The target is a sigma factor-like helix-turn-helix DNA-binding protein from Vibrio mediterranei, or possibly one domain of it.

Target sequence: MAKINKLSHAQFKTIVKLMHAKRNEKTMLCLEQLYVIEGLDKKTEFIESLEDWKLRKYVLNACDAFDKAFLIAAEFLNARNLDVRLKIAIRAYKKETSTDSLEILMLSYIEGLSQSEVSDRTGVNQSTVSREIKRYIEIEQIMAEIAYLFK

The starting design is a helical minibinder of 83 residues: MEELKEILKFASEILKKFDIEMPEFMQKLIEEFLENGDENKEAFIFFLEWLFRKAQYEANNSGDPEAAELVKTFQKMLEELKQ

Modelled complex:
Amino acid sequence: MAKINKLSHAQFKTIVKLMHAKRNEKTMLCLEQLYVIEGLDKKTEFIESLEDWKLRKYVLNACDAFDKAFLIAAEFLNARNLDVRLKIAIRAYKKETSTDSLEILMLSYIEGLSQSEVSDRTGVNQSTVSREIKRYIEIEQIMAEIAYLFK
Amino acid sequence: MEELKEILKFASEILKKFDIEMPEFMQKLIEEFLENGDENKEAFIFFLEWLFRKAQYEANNSGDPEAAELVKTFQKMLEELKQ
């Protein structure tokens, strides 16, 4: 992963699924142009070619978010233990690790508790427990696609 | 290869039982895995783990004991494959 200069469109789009905040279309088109067409060896040159200073700022921020998503995916795919994967996955859908989210996933998948048992243990209502589990499953699907596309 | 075909047949039953929509990349992943399993085994295992957790989620929500038993059988097959 660290030696890739250009991505395919499919690879790019899949990593975008791990990025948090939605960004405007122009920013994302520039991001795609950089990662798929130009190549990372031309990053500084590409960014400096953007005449609009606000667009340069937005694209740089998007680059940082994309690179972080890429690293999160690499960490997840290299992890060997489920508990480590759970911790990494929380970073993929939250900007910071939530104590409640990790506890919910650990009780559910490591200790094997039912959603109602997790709800009782944590004091978190069952609908929130269910939503956190569903979000992890969604992240696992994206990671499987990344594993396939980046083989 | 026979155990891989067996778990694929079982995965197909899981997808049907729980009405799980197969992600687009999965058909290509399965085809490539059957042609060159060693190269795609890691991605295939990630797919099976996702399917197991998706099915477990659906079985838990349904309360159907037949669904729960199917998921337990799939879990055992998956653990054996990962070894």
């Amino acid at each position: 992963m660290a030696k890739i200069n250009k991505l395919s469109h499919a690879q790019f789009k899949t990593i975008v699924k791990l990025m948090h905040a939605k960004r405007n279309e122009k920013t994302m088109l520039c991001l795609e142009q950089l990662y798929v067409i130009e190549g990372l060896d031309k990053k500084t040159e590409f960014i400096e070619s953007l005449e609009d200073w606000k667009l340069r700022k937005y694209v740089l921020n998007a680059c940082d978010a994309f690179d972080k998503a890429f690293l999160i995916a690499a960490e997840f795919l290299n992890a060997r233990n489920l508990d480590v994967r759970l911790k990494i996955a929380i970073r993929a859908y939250k900007k910071e690790t939530s104590t409640d989210s990790l506890e919910i996933l650990m009780l559910s998948y490591i200790e094997g508790l039912s959603q109602s048992e997790v709800s009782d243990r944590t004091g978190v209502n069952q609908s929130t427990v269910s939503r956190e589990i569903k979000r992890y499953i969604e992240i696992e699907q994206i990671m499987a696609e990344i594993a396939y596309l980046f083989k | 290869m026979e155990e891989l075909k067996e778990i694929l047949k079982f995965a197909s039953e899981i997808l049907k039982k729980f009405d799980i929509e197969m992600p687009e990349f999965m058909q290509k992943l399965i085809e490539e895995f059957l042609e060159n399993g060693d190269e795609n085994k890691e991605a295939f295992i990630f797919f099976l783990e996702w399917l197991f957790r998706k099915a477990q989620y659906e079985a838990n929500n349904s309360g159907d004991p037949e669904a729960a038993e199917l998921v337990k059988t799939f879990q055992k097959m998956l653990e054996e494959l990962k070894q």

The site is mostly helical, combining the target's stretch from Ser130 to Lys151 with Phe76, Leu77, Leu82, Arg85, Tyr109 and Gln115. Every structure and outcome here is computed, and none is measured. Each mutant is made from and compared with the reference, the best design so far. Replacements are always in the binder.

The first mutant has tyrosine in place of Phe46, which nestles among target Phe76, Leu77, Arg85, Ala144 and Ala147, and histidine in place of Phe47, which grazes Ala144. Is a colleague right to expect weaker binding?

Prediction: Yes, far weaker. Tyr46 loses target Phe76 and Ala147, while His47 hydrogen-bonds to the backbone of Ala144. Added polarity may suit this largely nonpolar patch poorly, though either replacement could be responsible.

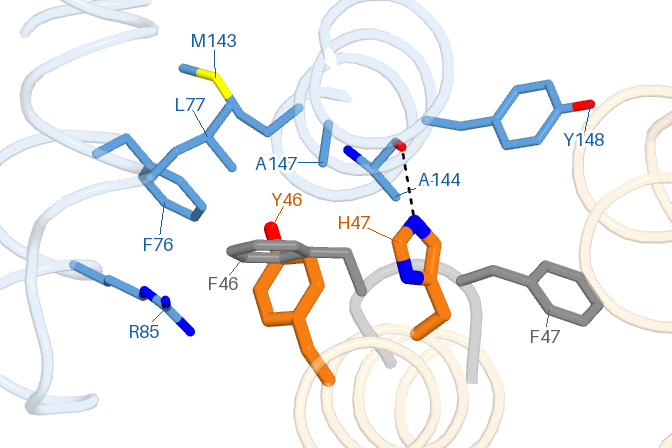
Tyrosine at 46 and histidine at 47 near target Phe76, Leu77 and Ala144, with old side chains gray, new ones orange and target residues blue. The close-ups each come from a single predicted structure, whose polar contacts are dashed; the text goes by what most predictions agree on, which may be fewer bonds.

Next, serine goes in place of Phe25, which lies against target Ala144, Glu145 and Tyr148, and tyrosine in place of Trp50, which covers Ile137, Glu140 and Gln141 and hydrogen-bonds to the last. Which bin fits: stronger, weaker or no change?

Prediction: Essentially no change. Ser25 hydrogen-bonds to target Glu145, and Tyr50 keeps all three packing partners without the hydrogen bond. Neither original ring seems indispensable, although opposing effects could cancel.

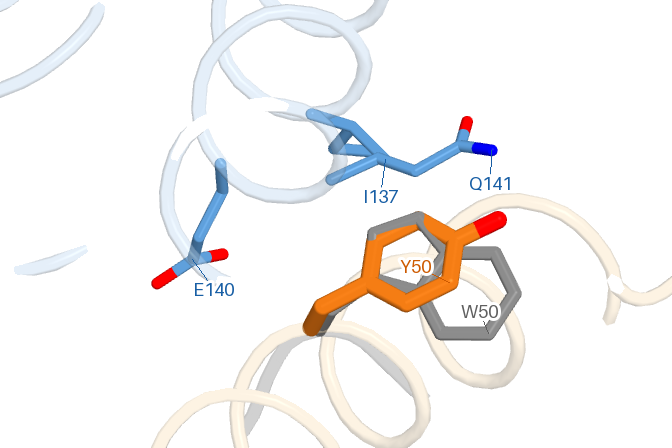
Tyrosine in place of Trp50, beside target Ile137, Glu140 and Gln141.

Arg53 rests on target Tyr109, Tyr136 and Ile137 and forms a salt bridge with Glu140, while Gln56 just reaches Tyr109. How would you characterise binding with glutamate in place of Arg53 and leucine in place of Gln56?

Prediction: Severely impaired. No reliable bound arrangement emerges. A plausible cause is the charge reversal, which would set an acid against target Glu140.

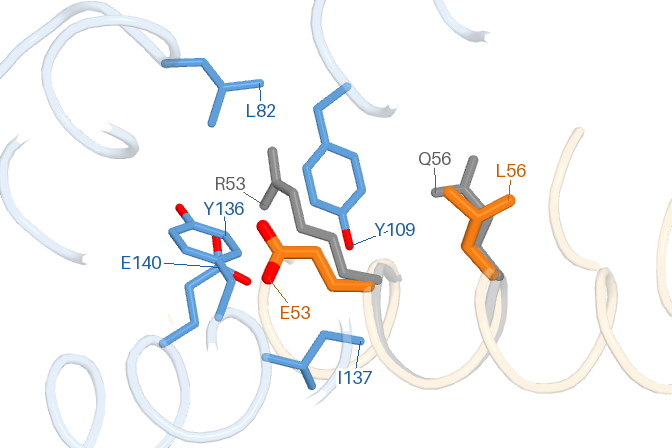
Glutamate at 53 and leucine at 56, overlaid on the reference's pose near target Tyr109, Ile137 and Glu140.

Now take aspartate in place of Met26, which brushes target Ala144, and phenylalanine in place of Trp50, which spans Ile137, Glu140 and Gln141. Would you class this mutant as affinity-enhancing, affinity-reducing or neutral?

Prediction: Strongly affinity-reducing. Asp26 has no lasting target contact, and Phe50 loses Ile137 and the hydrogen bond to Gln141. Since tyrosine also lacked that bond, the lost packing or the new charge is the likelier cause.

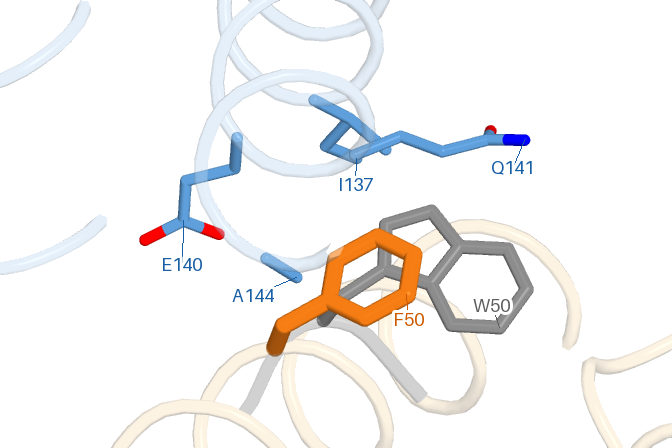
Phenylalanine in place of Trp50, with target Ile137, Glu140 and Gln141.

Phe47 lightly touches target Ala144, and Glu49 pairs with target Arg85 while lying near the like-charged Glu140. Should tyrosine in place of Phe47, with lysine in place of Glu49, enhance or reduce affinity?

Prediction: It should reduce it greatly. Tyr47 finds no steady partner, and Lys49 only skims target Glu140. A positive charge near Arg85 may be unwelcome, and this is also the second failure involving a more polar ring at 47.

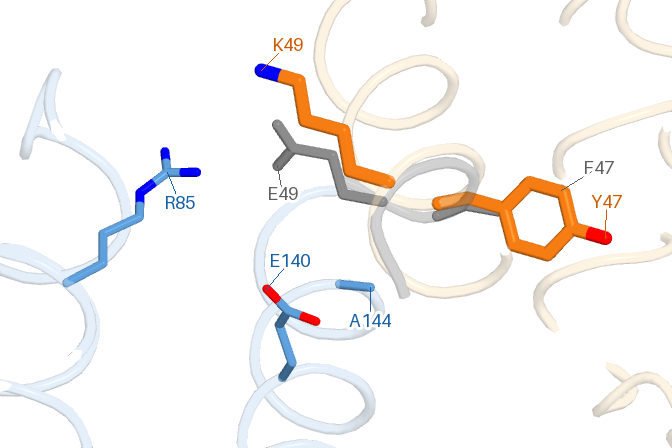
Lysine at 49 and tyrosine at 47, with target Arg85, Glu140 and Ala144.

Consider histidine in place of Lys28, at the edge of target Tyr148, and isoleucine in place of Lys54, which leans on target Ile137. Your colleague expects poorer binding; do you agree?

Prediction: Your colleague is right, by a wide margin. Both new residues keep the same contacts as the old, so the contacts do not explain the loss.

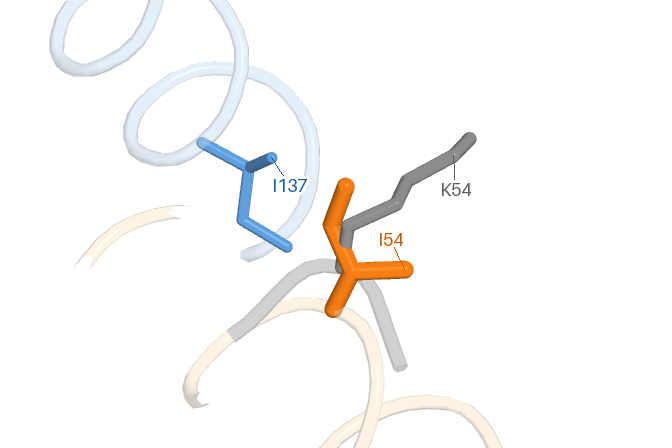
Isoleucine in place of Lys54, next to target Ile137.

Tyr57 lies across target Ile133, Lys134 and Ile137 and hydrogen-bonds to Ser130, while Trp50 shares Ile137. Where does methionine in place of Tyr57, with leucine in place of Trp50, belong: stronger, weaker or unchanged?

Prediction: Much weaker. Met57 keeps the packing but loses the bond to target Ser130, and Leu50 leaves Ile137. Both rings probably supply a fit that these aliphatic side chains cannot match.

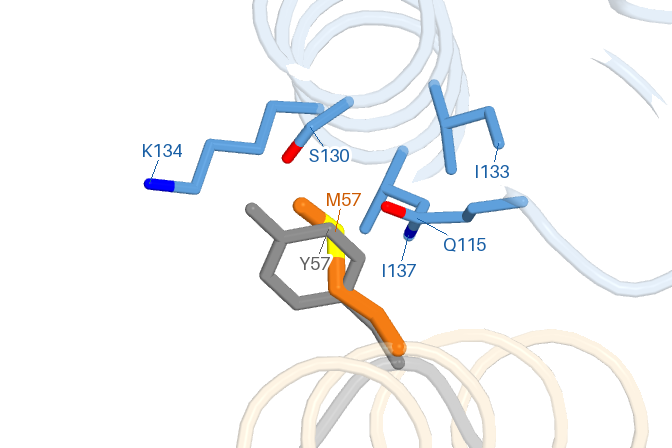
Methionine in place of Tyr57, among target Ser130, Ile133, Lys134 and Ile137.

On the binder's second helix, Leu29 and Glu32 both press on target Tyr148, and Glu32 also hydrogen-bonds to it and pairs with Lys151. What happens to binding with alanine in place of Leu29 and aspartate in place of Glu32?

Prediction: It improves, and this mutant becomes the reference. Ala29 still touches target Tyr148, and Asp32 keeps the hydrogen bond but not the salt bridge. Shorter side chains may let the helix settle more comfortably against that ring, though neither can be credited alone.

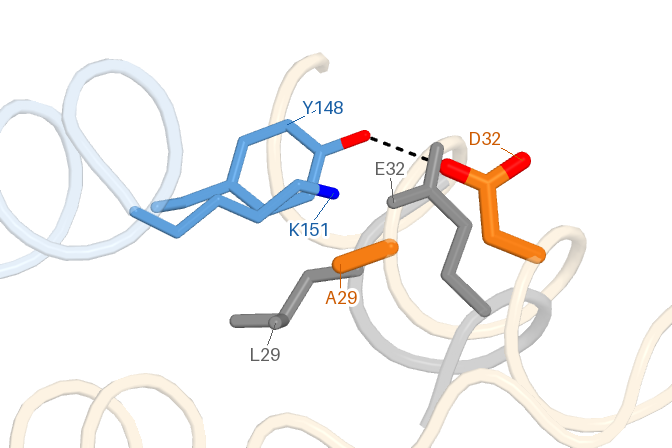
Aspartate at 32 and alanine at 29, with target Tyr148 and Lys151.

Phe25 still covers target Ala144, Glu145 and Tyr148, and Arg53 now contacts Leu82, Tyr109 and Ile137 while pairing with Glu140. Is histidine in place of Phe25, with methionine in place of Arg53, enhancing, reducing or neutral for affinity?

Prediction: Sharply reducing. The mutant has no dependable docked position. Methionine is long but uncharged, so the missing salt bridge to target Glu140 is a reasonable suspect.

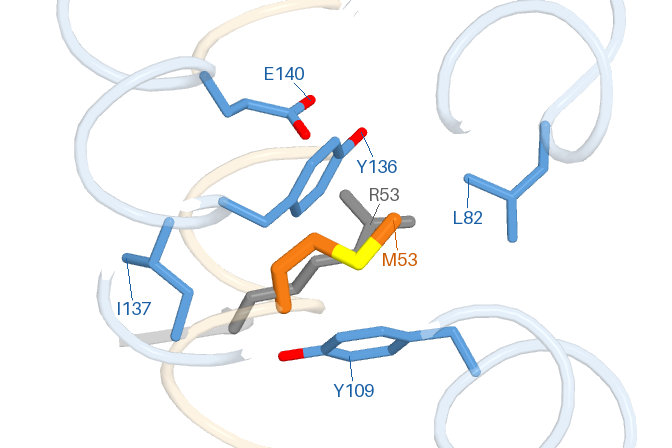
Methionine in place of Arg53, with target Leu82, Tyr109, Ile137 and Glu140.

Try tyrosine in place of Phe46, in the pocket by target Phe76 and Leu77, with tryptophan in place of Tyr57, the partner of target Ser130. Would you expect affinity to rise or fall?

Prediction: It falls. Tyr46 hydrogen-bonds to target Arg85 and the Leu77 backbone but again loses Phe76. Trp57 packs broadly without bonding to Ser130. The new polar contacts apparently fail to repay what is lost.

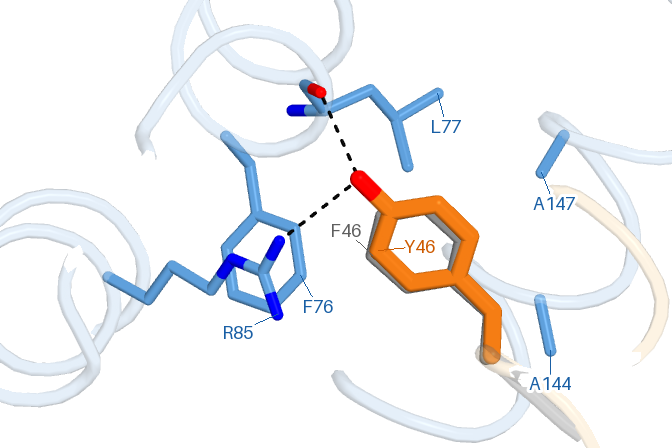
Tyrosine in place of Phe46, among target Phe76, Leu77, Arg85 and Ala147.

Suppose histidine goes in place of Phe25, beside target Tyr148, and glutamine in place of Arg53, the partner of target Glu140. Is a colleague's forecast of weaker binding sound?

Prediction: Yes, binding is far weaker, with no trustworthy arrangement of the complex. Glutamine is polar but cannot form a salt bridge. His25 may contribute, yet all three mutants lacking a positive charge at 53 fail in this same way.

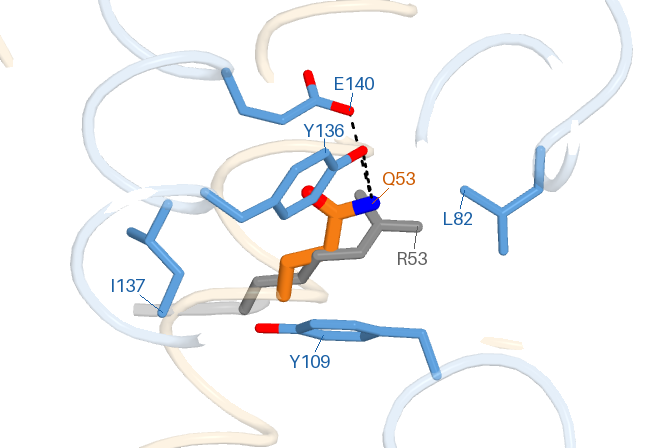
Glutamine in place of Arg53, near target Tyr109, Ile137 and Glu140.

Glu49 and Arg53 form salt bridges with target Arg85 and Glu140, respectively. Does leucine in place of Glu49, with lysine in place of Arg53, make a stronger binder, a weaker one or an equal one?

Prediction: A much weaker one. Lys53 keeps the bridge to target Glu140 and trades Leu82 for Tyr136, while Leu49 loses Arg85. Positive charge at 53 seems to preserve docking, but arginine's broad tip or the acid at 49 may matter too.

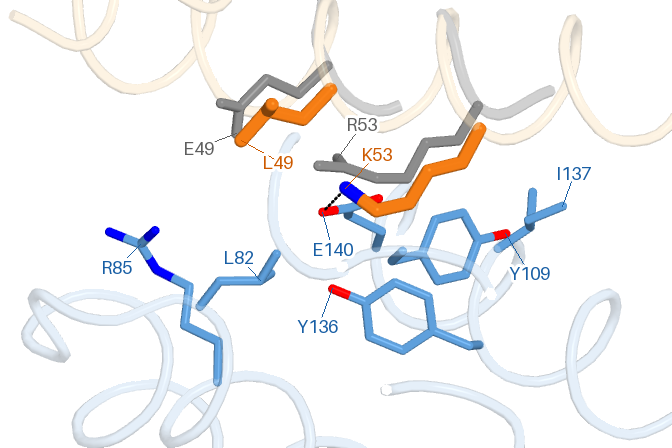
Lysine at 53 and leucine at 49, with target Leu82, Arg85 and Glu140.

Gln56 grazes target Tyr109, and Tyr57 covers Ile133, Lys134 and Ile137 while bonding to Ser130. How would you describe binding with phenylalanine in place of Gln56 and serine in place of Tyr57?

Prediction: Badly impaired. Phe56 gains packing on target Tyr109 and Gly112, and binder Asn60 and Asn61 add hydrogen bonds to the target's backbone. Ser57, however, makes only glancing contacts, and losing the ring probably outweighs these gains.

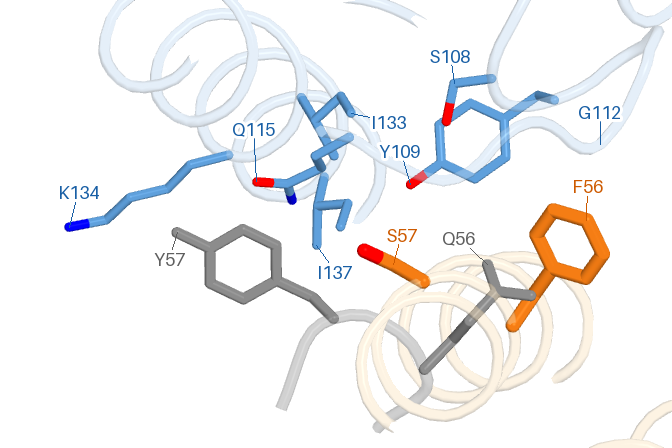
Serine at 57 and phenylalanine at 56, with target Tyr109, Gly112, Ile133 and Ile137.

Phe25 and Ala29 both rest on target Tyr148, with Phe25 also reaching Ala144 and Glu145. How would you classify the effect on affinity of lysine in place of Phe25 and isoleucine in place of Ala29?

Prediction: Strongly reducing. Lys25 contacts target Glu145 and Leu149 but approaches the positive Lys17, and Ile29 adds contact with Ala144. Repulsion, or renewed bulk at 29, could explain the loss.

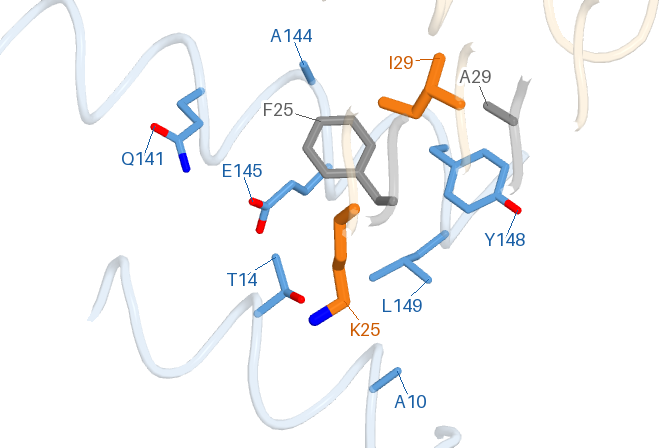
Lysine at 25 and isoleucine at 29, near target Ala144, Glu145, Tyr148 and Leu149.

Take phenylalanine in place of Ala29, against target Tyr148, and leucine in place of Tyr57, against target Ser130, Ile133, Lys134 and Ile137. Is affinity expected to go up or down?

Prediction: Far down. Leu57 loses target Ser130 and Ile133. Phe29 touches Tyr148, but binder Phe25 and Ala43 no longer do, suggesting that the large ring crowds out its neighbours.

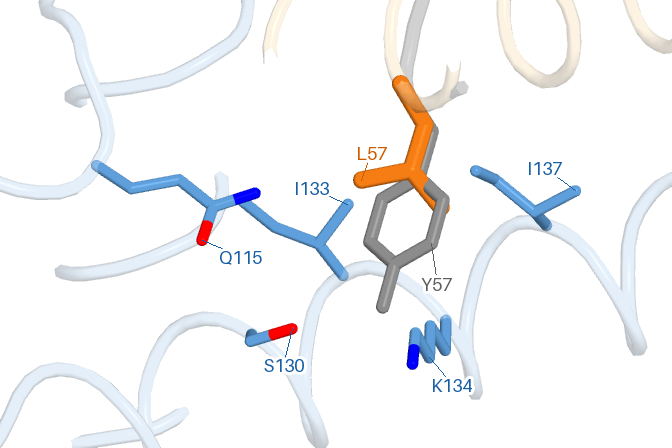
Leucine in place of Tyr57, with target Ser130, Ile133, Lys134 and Ile137.

Leu15, on the binder's first helix, has no steady target contact, whereas Phe25 meets target Ala144, Glu145 and Tyr148. A colleague thinks phenylalanine in place of Leu15, with serine in place of Phe25, will weaken binding; is that so?

Prediction: No, binding strengthens, and this mutant becomes the reference. Ser25 retains target Glu145 and Tyr148, binder Lys28 settles against Tyr148, and Asp32 pairs with Lys151. Phe15 stays off the target but might alter the binder's own packing. Ser25 earlier appeared in a neutral mutant, so it cannot claim the gain alone.

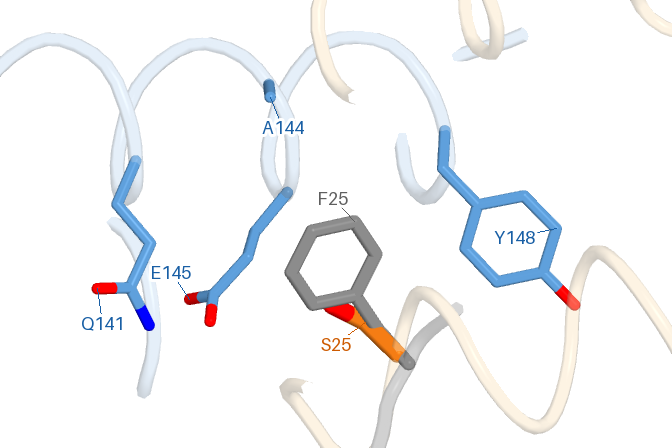
Serine in place of Phe25, with target Ala144, Glu145 and Tyr148.

Glu42 just brushes target Leu77, and Glu49 pairs with target Arg85. Which bin takes methionine in place of Glu42 with aspartate in place of Glu49: stronger, weaker or no change?

Prediction: No real change. Met42 remains peripheral, and the shorter Asp49 loses the salt bridge. That bridge therefore looks dispensable, although negative charge near target Arg85 may still help.

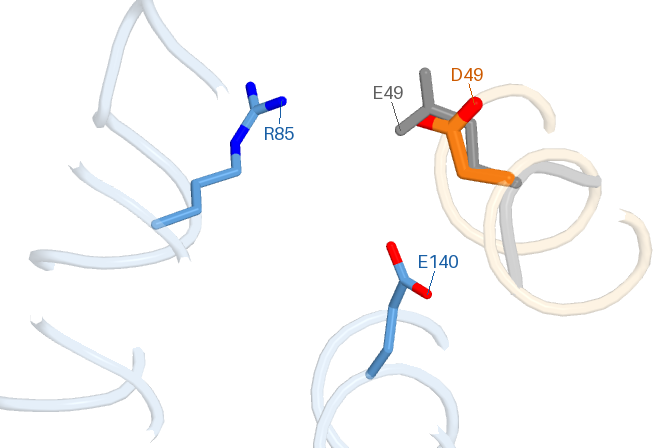
Aspartate in place of Glu49, with target Arg85 and Glu140.

Pro23, in a binder loop, touches target Gln141, and Tyr57 hydrogen-bonds to target Ser130. What becomes of binding with glutamate in place of Pro23 and phenylalanine in place of Tyr57?

Prediction: It is impaired. Glu23 pairs with target Lys17 but sits near the like-charged Glu145. Phe57 keeps Ile133, Lys134 and Ile137 yet loses Ser130. The missing hydroxyl may matter, as may the new charge or a looser loop.

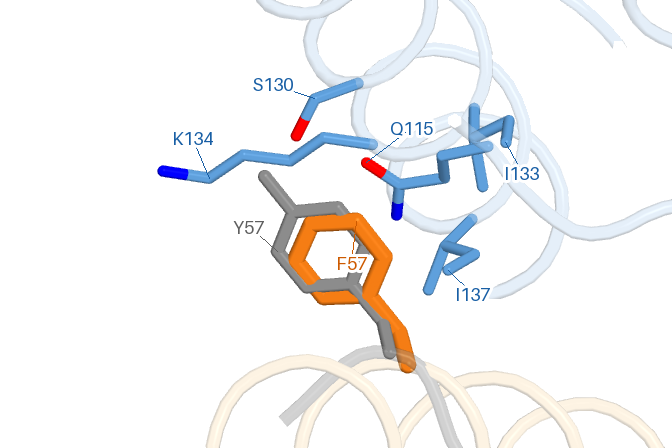
Phenylalanine in place of Tyr57, beside target Ser130, Ile133, Lys134 and Ile137.

The best design overall carries Phe15, Ser25, Ala29 and Asp32. It is predicted to bind far better than the starting design, through a confidently modelled interface.

Final sequence: MEELKEILKFASEIFKKFDIEMPESMQKAIEDFLENGDENKEAFIFFLEWLFRKAQYEANNSGDPEAAELVKTFQKMLEELKQ

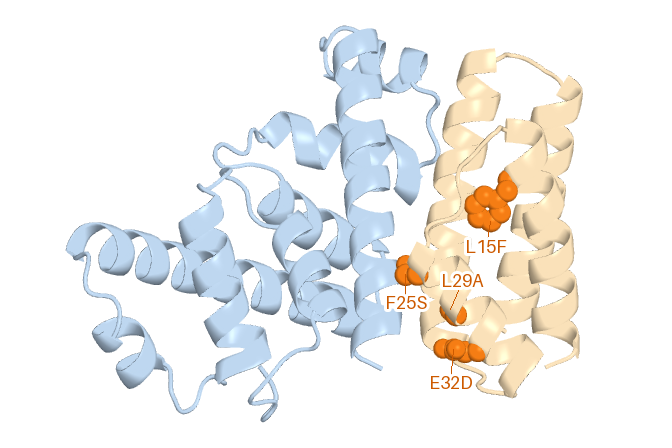
The whole final complex, with the target pale blue, the binder pale orange and side chains that differ from the start as orange spheres.

What does this target want? Because the replacements came in pairs, the lessons are inferences. The predictions favor an interface carried by the binder's third helix: phenylalanine at 46 in the pocket by target Phe76 and Leu77, tryptophan or perhaps tyrosine at 50 over Ile137, arginine at 53 paired with Glu140, and tyrosine at 57 bonded to Ser130. They also favor keeping phenylalanine at 47 and an acid at 49, near target Arg85.

Around target Tyr148 and Lys151, the predictions favor small binder side chains, namely serine at 25, alanine at 29 and aspartate at 32, with phenylalanine at 15 away from the interface. They argue against removing the positive charge at 53, adding polarity at 46 or 47, putting bulk at 29, or giving up the tyrosine at 57.